The binder covers a patch near the N-terminus of a bacterial short chain dehydrogenase-like proteobacteria domain-containing protein: the first strand, a neighbouring helix and the loop that follows that helix.

Target sequence: MAQAVLRVDSLPASAVEAANTFHTEYLPQAVDLLEGDADNLVIVMPAAFYDHADWRRALARDLARAHTPIRVNVIGSDDPDAVTAALAYCDKARGVTGHYLPLNSLGAGDPLASSG

The starting design, and first running best, was a 125-residue nanobody (VHH): EVQLLESGGGEVQPGGSLRLSCAASGFTFSDYSMSWYRQAPGKQREWVSTISTSGRAYYAESVKGRFTISRDNAKNTLYLQMSSLRAEDTAVYYCAKPKNPKTVVIGSGSSIDYWGQGTLVTVKP

Here is the predicted structure of the unmutated complex.
């Protein structure tokens, strides 16, 4: 079993521009990974304000639906330790797919502490 | 104790070819995806290519069709065959090992555990 990780270093601050940039410049790499032999993909993005949540969640849901049974999730965080923990969580949690996990935007912010 | 030792860099004419090697030790080489990165003078280190534990290869758009990544698990060695070299390929090339076994990493080097010393490739006018 293998996890694939696509790391996105930066995106424009505007949610509309960030979504456009991801789909133009990074989506082909995500699709390449989904056509490989991994059983789950995690896309790691920088932390972002609430206005990015809709497009990031839609991305995770749309990719997961299109590439079943491969699980697809999106992480938003600038904290390397939080990302490491969330990658491990996504790898083991067989029922977790199609989620956007913003690790810095909620109280605890830790995906291991919140369900949903 | 993990060591990554690159070799095969040098000077080459435009359109020429080079083959880079990376000798790996201190870990179970066959359990890890392996990557090449490069850093041109004055620029940030950028991802070039990754090969999975099963041998599936991934390439940056700028090198697709010209570079071929391969591995020999019996020799603990990673390779990069470079063809049709251009001036913009001039850089120090680094072999890279990711932190976690079997994880394929594309893009940012922040998930990279160990780097080689680098080998210089210069494409002369």
């Amino acid at each position: 079993m293998a996890q694939a990780v696509l790391r996105v270093d930066s995106l424009p601050a505007s949610a509309v521009e960030a979504a456009n940039t991801f789909h133009t410049e990074y989506l082909p790499q995500a699709v390449d990974l989904l056509e490989g032999d991994a059983d789950n993909l995690v896309i790691v993005m920088p932390a972002a304000f609430y206005d990015h949540a809709d497009w990031r969640r839609a991305l995770a849901r749309d990719l997961a639906r299109a590439h079943t049974p491969i699980r697809v999730n999106v992480i938003g965080s600038d904290d390397p330790d939080a990302v490491t923990a969330a990658l491990a969580y996504c790898d083991k949690a067989r029922g977790v797919t199609g989620h956007y996990l913003p690790l810095n935007s909620l109280g605890a912010g830790d995906p291991l502490a919140s369900s949903g | 104790e993990v060591q990554l030792l690159e070799s095969g860099g040098g000077e080459v004419q435009p359109g020429g070819s080079l083959r880079l090697s990376c000798a790996a030790s201190g870990f179970t080489f066959s359990d890890y995806s392996m990557s090449w990165y490069r850093q041109a003078p004055g620029k940030q280190r950028e991802w070039v290519s990754t090969i999975s534990t099963s041998g599936r290869a991934y390439y940056a758009e700028s090198v697709k069709g010209r570079f071929t990544i391969s591995r020999d698990n019996a020799k603990n060695t990673l390779y990069l065959q470079m063809s049709s070299l251009r001036a913009e390929d001039t850089a120090v090339y680094y072999c890279a090992k990711p932190k976690n076994p079997k994880t394929v990493v594309i893009g940012s080097g922040s998930s990279i555990d160990y780097w080689g010393q680098g080998t210089l490739v210069t494409v002369k006018p």

Residues are numbered sequentially along each chain, not by an antibody scheme. All structures and binding changes here were computed from modelled interfaces, not measured.

At the start, the binder's CDR3 paired backbone to backbone with the target strand from Gln3 to Arg7. Its CDR2 lay against the target helix and loop from Asp32 to Asp37.

## Step 1: Arg56 and Ser110

Binder arginine 56 went to asparagine and serine 110 to tyrosine. Arg56 had touched target Glu35 and Gly36, hydrogen-bonding to the Glu35 backbone, while Ser110 had hydrogen-bonded to target Arg7. Once both substitutions were made, the predicted interaction was about the same, and the start remained the running best.

Asn56 only grazed target Gly36 and Asp37, and binder Ser108 left Arg7. Tyr110 rested against target Arg7 and Pro80, hydrogen-bonding to the proline's backbone. Gains and losses may have cancelled.

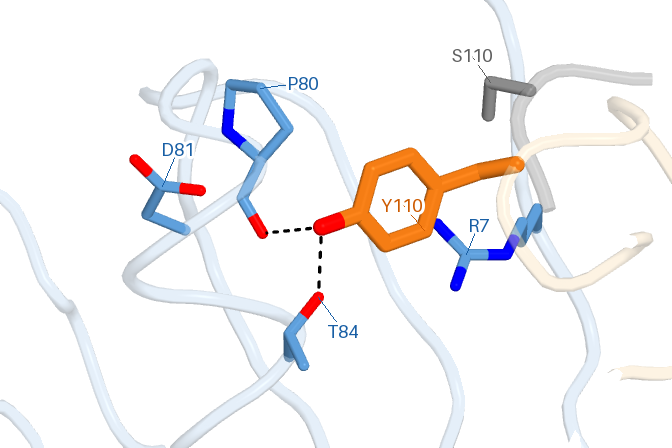
Serine 110 to tyrosine near target Arg7 and Pro80, with the old side chain gray, the new one orange and target residues blue. Here and below, any dashes link polar atoms that lie close in one sampled model; the text counts only contacts that most of the models share.

## Step 2: Tyr58

Tyrosine 58 to arginine replaced a ring that lay on target Asp32 and Leu33. The result was predicted to be a looser binder than the running best. No reliable pose emerged, but a flexible, charged chain may cover this helix less well than a ring.

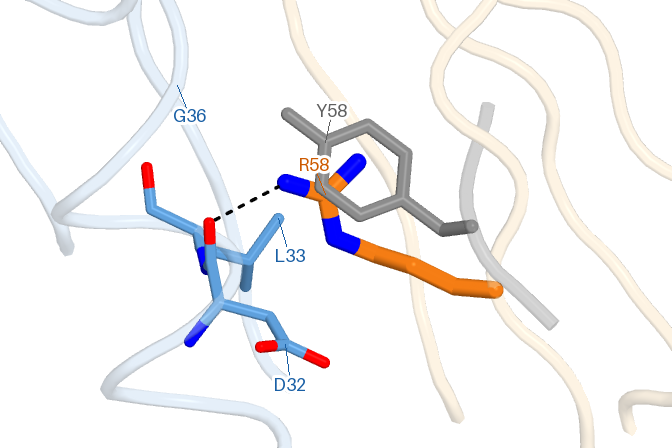
Tyrosine 58 to arginine beside target Asp32, Leu33 and Gly36.

## Step 3: Ile106 and Ser110

Isoleucine 106 to phenylalanine was combined with serine 110 to tyrosine. Ile106 had made backbone hydrogen bonds with target Val5 and Arg7 and touched Leu6 and Leu33; Ser110 had bonded to Arg7. In the model, this variant engaged the target less strongly than the running best did.

Its placement was uncertain. Tyr110 had been tolerated in step 1, which casts suspicion on the bulky phenylalanine, though neither substitution was tested alone.

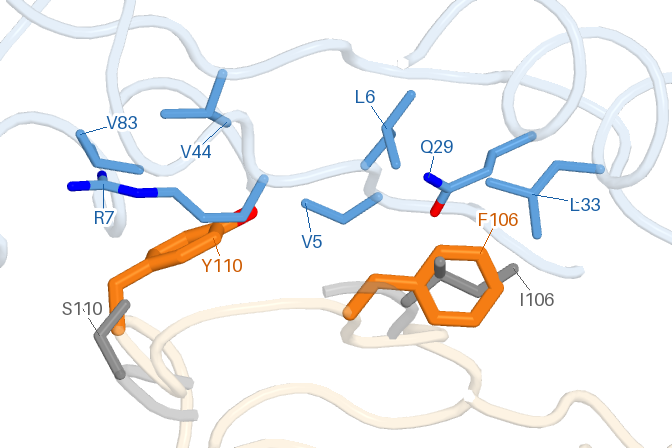
Isoleucine 106 to phenylalanine and serine 110 to tyrosine, with target Leu6, Arg7 and Leu33.

## Step 4: Val104

Valine 104 to isoleucine enlarged a residue that paired with the backbone of target Gln3 and Val5 and touched Leu33. Predicted binding moved upward, and the variant became the running best.

Ile104 kept the pairing and packed against target Ala4 instead of Leu33. Binder Ser110 traded its hydrogen bond to Arg7 for packing. The extra carbon probably improved the fit while keeping the beta-branching that suits a strand.

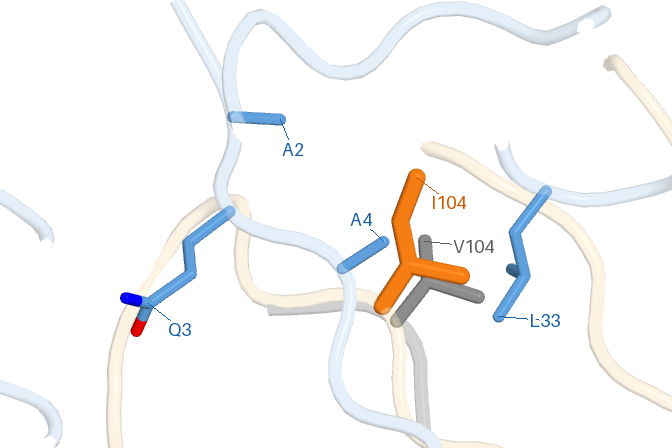
Valine 104 to isoleucine among target Gln3, Ala4 and Leu33.

## Step 5: Ile104

Isoleucine 104 to leucine reshaped the side chain lying on target Ala4. Once it was made, the modelled interaction was severely undermined, and no dependable pose remained. The two residues are isomers, so the position of the branch probably mattered more than size.

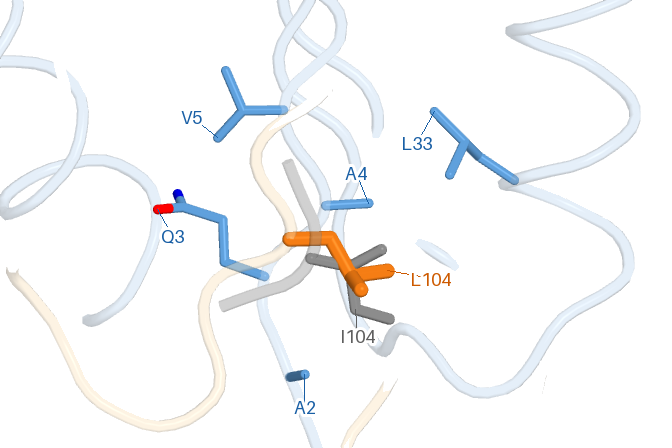
Isoleucine 104 to leucine near target Ala4, Val5 and Leu33.

## Step 6: Ile104 and Ile106

Isoleucines 104 and 106 both went to valine. Their side chains had touched the target at Ala4 and at Leu6, Gln29 and Leu33, respectively. The resulting binder was predicted to be far looser than the running best.

It could not be placed reliably. Undoing step 4 presumably cost something, and Val106 may have underfilled its site, but their shares could not be separated.

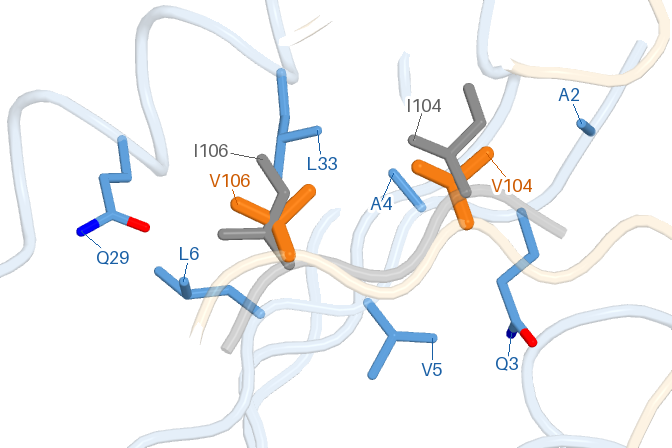
Isoleucines 104 and 106 to valine, with target Ala4, Leu6, Gln29 and Leu33.

## Step 7: Ile106

Isoleucine 106 to methionine altered the contact with target Leu6, Gln29 and Leu33. The variant was computed to engage the target far less strongly than the running best did. Its contacts were unresolved. Methionine is also hydrophobic, so the site probably needs isoleucine's compact, branched shape.

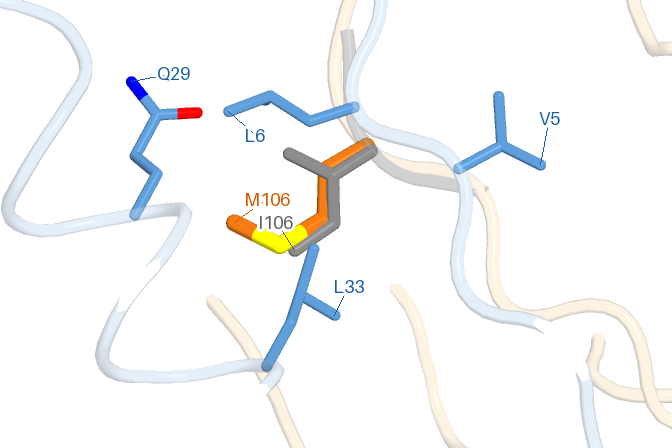
Isoleucine 106 to methionine near target Leu6, Gln29 and Leu33.

## Step 8: Arg56 and Ile104

Arginine 56 went to histidine and isoleucine 104 to aspartate. Arg56 had held the target's Glu35 backbone and touched Gly36, while Ile104 had covered Ala4. Predicted binding went sharply downward, without a trustworthy pose. Burying a carboxylate against nonpolar surface is a plausible cause, although the histidine may have contributed.

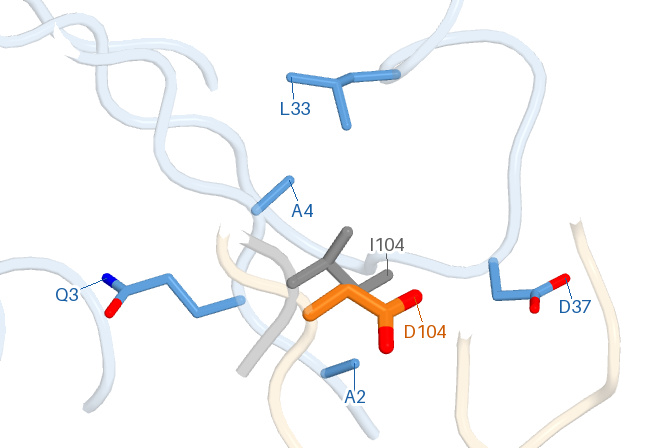
Isoleucine 104 to aspartate, laid onto the earlier design's pose, near target Ala4, Leu33 and Asp37.

## Step 9: Ser108

Serine 108 to lysine replaced a residue that touched and hydrogen-bonded to target Asp9. With this substitution, the predicted interaction was weakened.

Lys108 still touched Asp9 but formed no hydrogen bond or salt bridge, and binder Ser110 lost contact with target Arg7. A positive charge may be unwelcome so near that arginine.

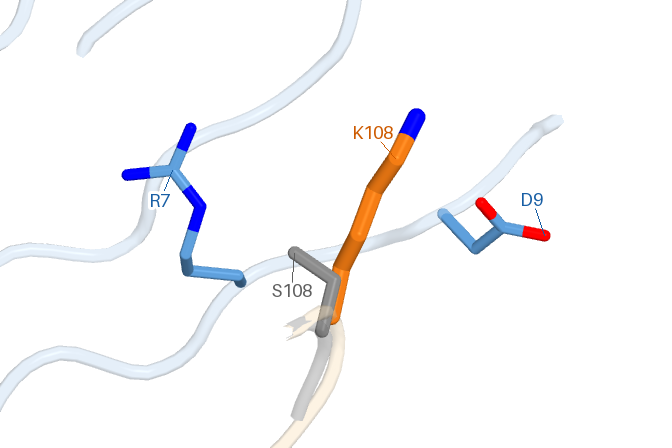
Serine 108 to lysine beside target Arg7 and Asp9.

## Step 10: Ser54

Serine 54 to isoleucine was evaluated where a hydroxyl had hydrogen-bonded to target Asp37. It gave a looser predicted binder than the running best.

Ile54 merely leaned on Asp37, while binder Ser110 switched from packing to hydrogen bonding at target Arg7. The Asp37 carboxylate probably prefers a polar partner.

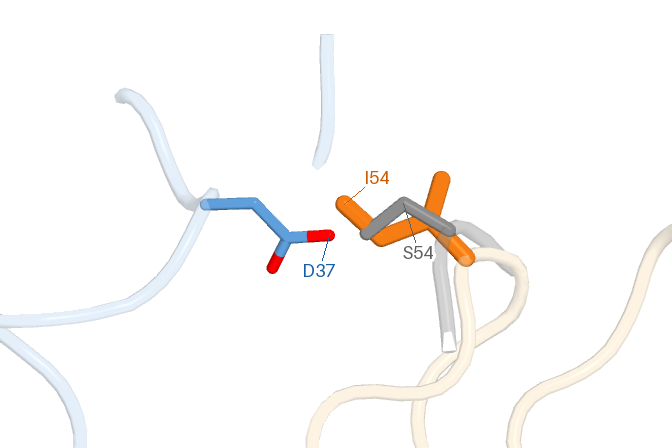
Serine 54 to isoleucine beside target Asp37.

## Step 11: Ile106

Isoleucine 106 to glutamine put an amide on the residue that met target Leu6, Gln29 and Leu33. The modelled variant engaged the target far less strongly than the running best did. No pose was convincing. Glutamine lacks both the nonpolar character and the beta-branching that seem to suit this site.

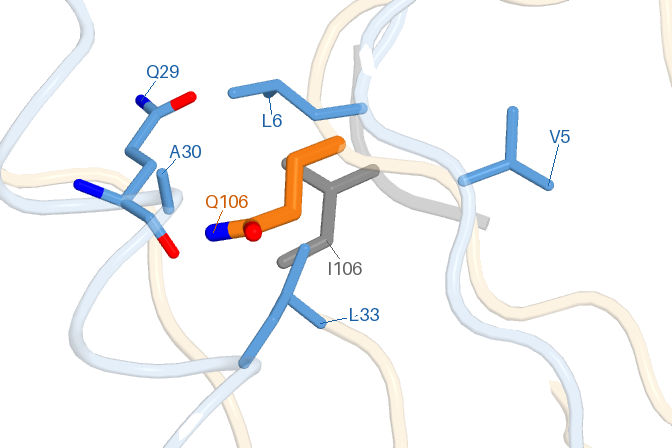
Isoleucine 106 to glutamine, laid onto the earlier design's pose, near target Leu6, Gln29 and Leu33.

## Step 12: Ser110

Serine 110 to glutamate changed a residue resting on target Arg7. The direction of predicted binding was upward, and Glu110 joined Ile104 in the running best.

Glu110 also rested on Arg7, and binder Ser108 lost its hydrogen bond to target Asp9. These contacts do not explain the gain; attraction to the arginine without a salt bridge might.

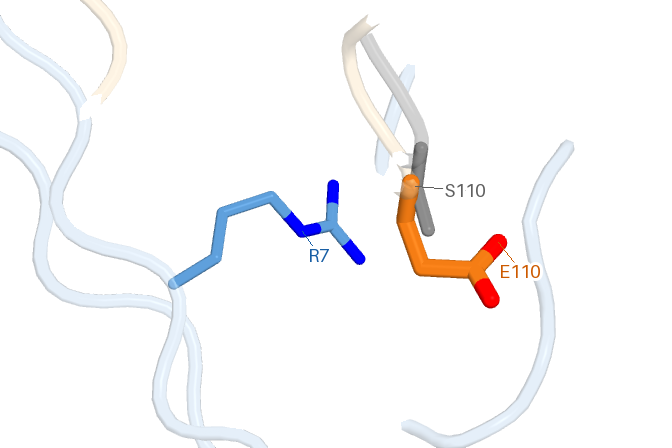
Serine 110 to glutamate beside target Arg7.

## Step 13: Tyr58 and Lys102

Tyrosine 58 went to arginine and lysine 102 to tyrosine. Tyr58 had covered target Asp32 and Leu33, and Lys102 had touched target Ala2. Once both were made, the computed interaction was badly undermined, and the pose was uncertain. Arg58 had been unfavorable alone in step 2, but Tyr102's part remained unknown.

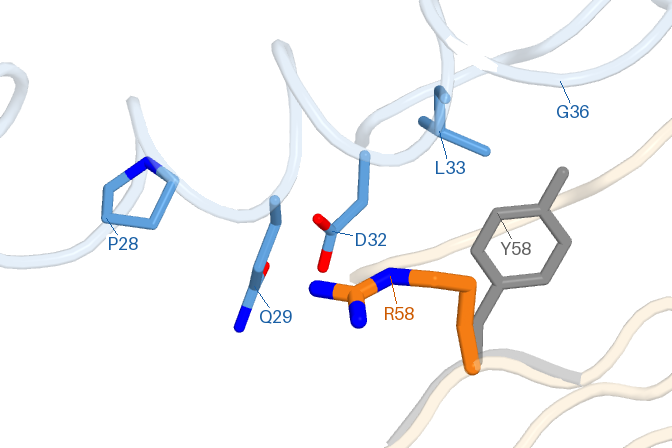
Tyrosine 58 to arginine, laid onto the earlier design's pose, near target Gln29, Asp32 and Leu33.

## Step 14: Tyr58

Tyrosine 58 to phenylalanine removed the hydroxyl from the ring on target Asp32 and Leu33. The resulting binder was predicted to be far looser than the running best.

Phe58 kept both contacts. Elsewhere, binder Ser111 lost its hydrogen bond to target Arg7, and Ser108 regained one to Asp9. The hydroxyl appeared to matter, but the contacts do not account for so large a drop.

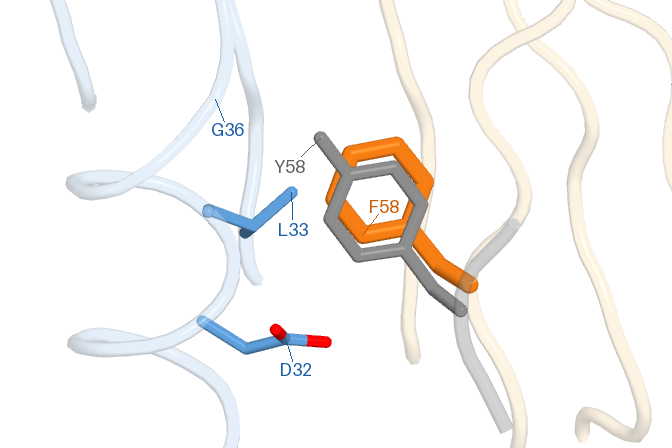
Tyrosine 58 to phenylalanine beside target Asp32, Leu33 and Gly36.

## Step 15: Ser108

Serine 108 to arginine lengthened a side chain touching target Asp9. This variant was predicted to engage the target less strongly than the running best did. Like lysine, Arg108 touched Asp9 without a salt bridge, again suggesting that bulk or positive charge fits poorly near target Arg7.

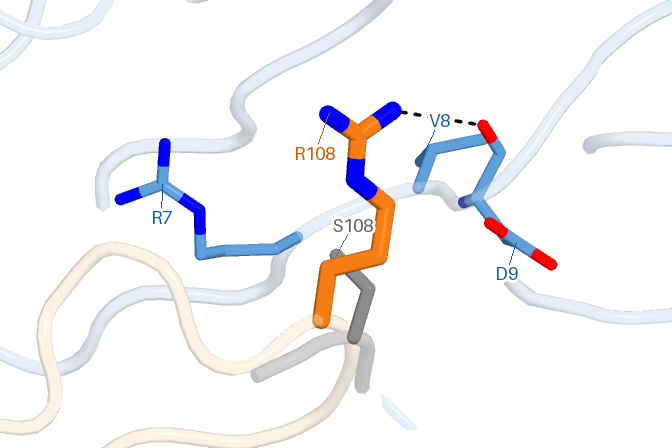
Serine 108 to arginine near target Arg7, Val8 and Asp9.

## Step 16: Val105 and Ser111

Valine 105 went to isoleucine and serine 111 to aspartate. Val105 had only brushed target Val5, and Ser111 had hydrogen-bonded to target Arg7. Predicted binding moved steeply upward, and both substitutions were kept.

Ile105 packed against Val5, Asp111 formed a salt bridge with Arg7, and binder Arg56 regained packing against target Glu35. Fuller packing and charge pairing may both have helped, but neither was isolated.

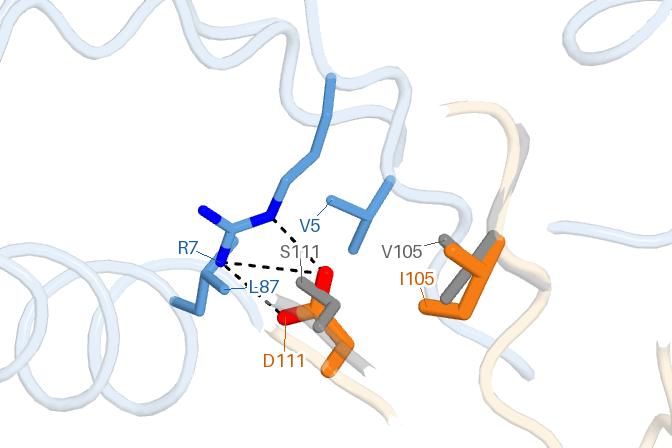
Valine 105 to isoleucine and serine 111 to aspartate, with target Val5, Arg7 and Leu87.

## What the predictions favor

The step 16 design was the overall best, carrying Ile104, Ile105, Glu110 and Asp111. Its interface was modelled with confidence, and its predicted binding was far better than the start's.

Final sequence: EVQLLESGGGEVQPGGSLRLSCAASGFTFSDYSMSWYRQAPGKQREWVSTISTSGRAYYAESVKGRFTISRDNAKNTLYLQMSSLRAEDTAVYYCAKPKNPKTIIIGSGEDIDYWGQGTLVTVKP

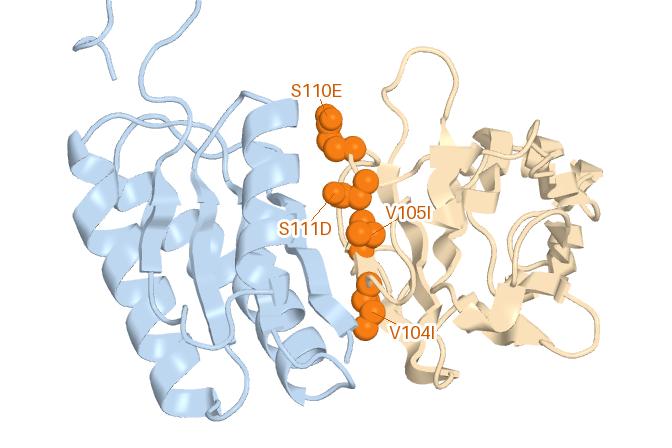
The final complex, with the target pale blue, the binder pale orange and side chains that differ from the start as orange spheres.

The predictions favor a CDR3 that pairs with the target's first strand and presents beta-branched, hydrophobic side chains: Ile104 on target Ala4, Ile105 on Val5, and Ile106 against Leu6, Gln29 and Leu33. Around target Arg7 they favor acidic residues at binder positions 110 and 111, with a small serine at 108.

In CDR2, they favor Tyr58, hydroxyl included, on the target helix and a hydrogen-bond donor at 54 for target Asp37. In the final model, binder Ser52 also bonded to Asp37, Arg56 held the target's Glu35 backbone, and framework Lys64 formed a salt bridge with target Asp32, though none of these was tested alone.

They disfavor leucine at 104, methionine or glutamine at 106, long basic residues at 108, isoleucine at 54, and arginine or phenylalanine at 58. Even conservative swaps at 58, 104 and 106 can carry a large predicted cost.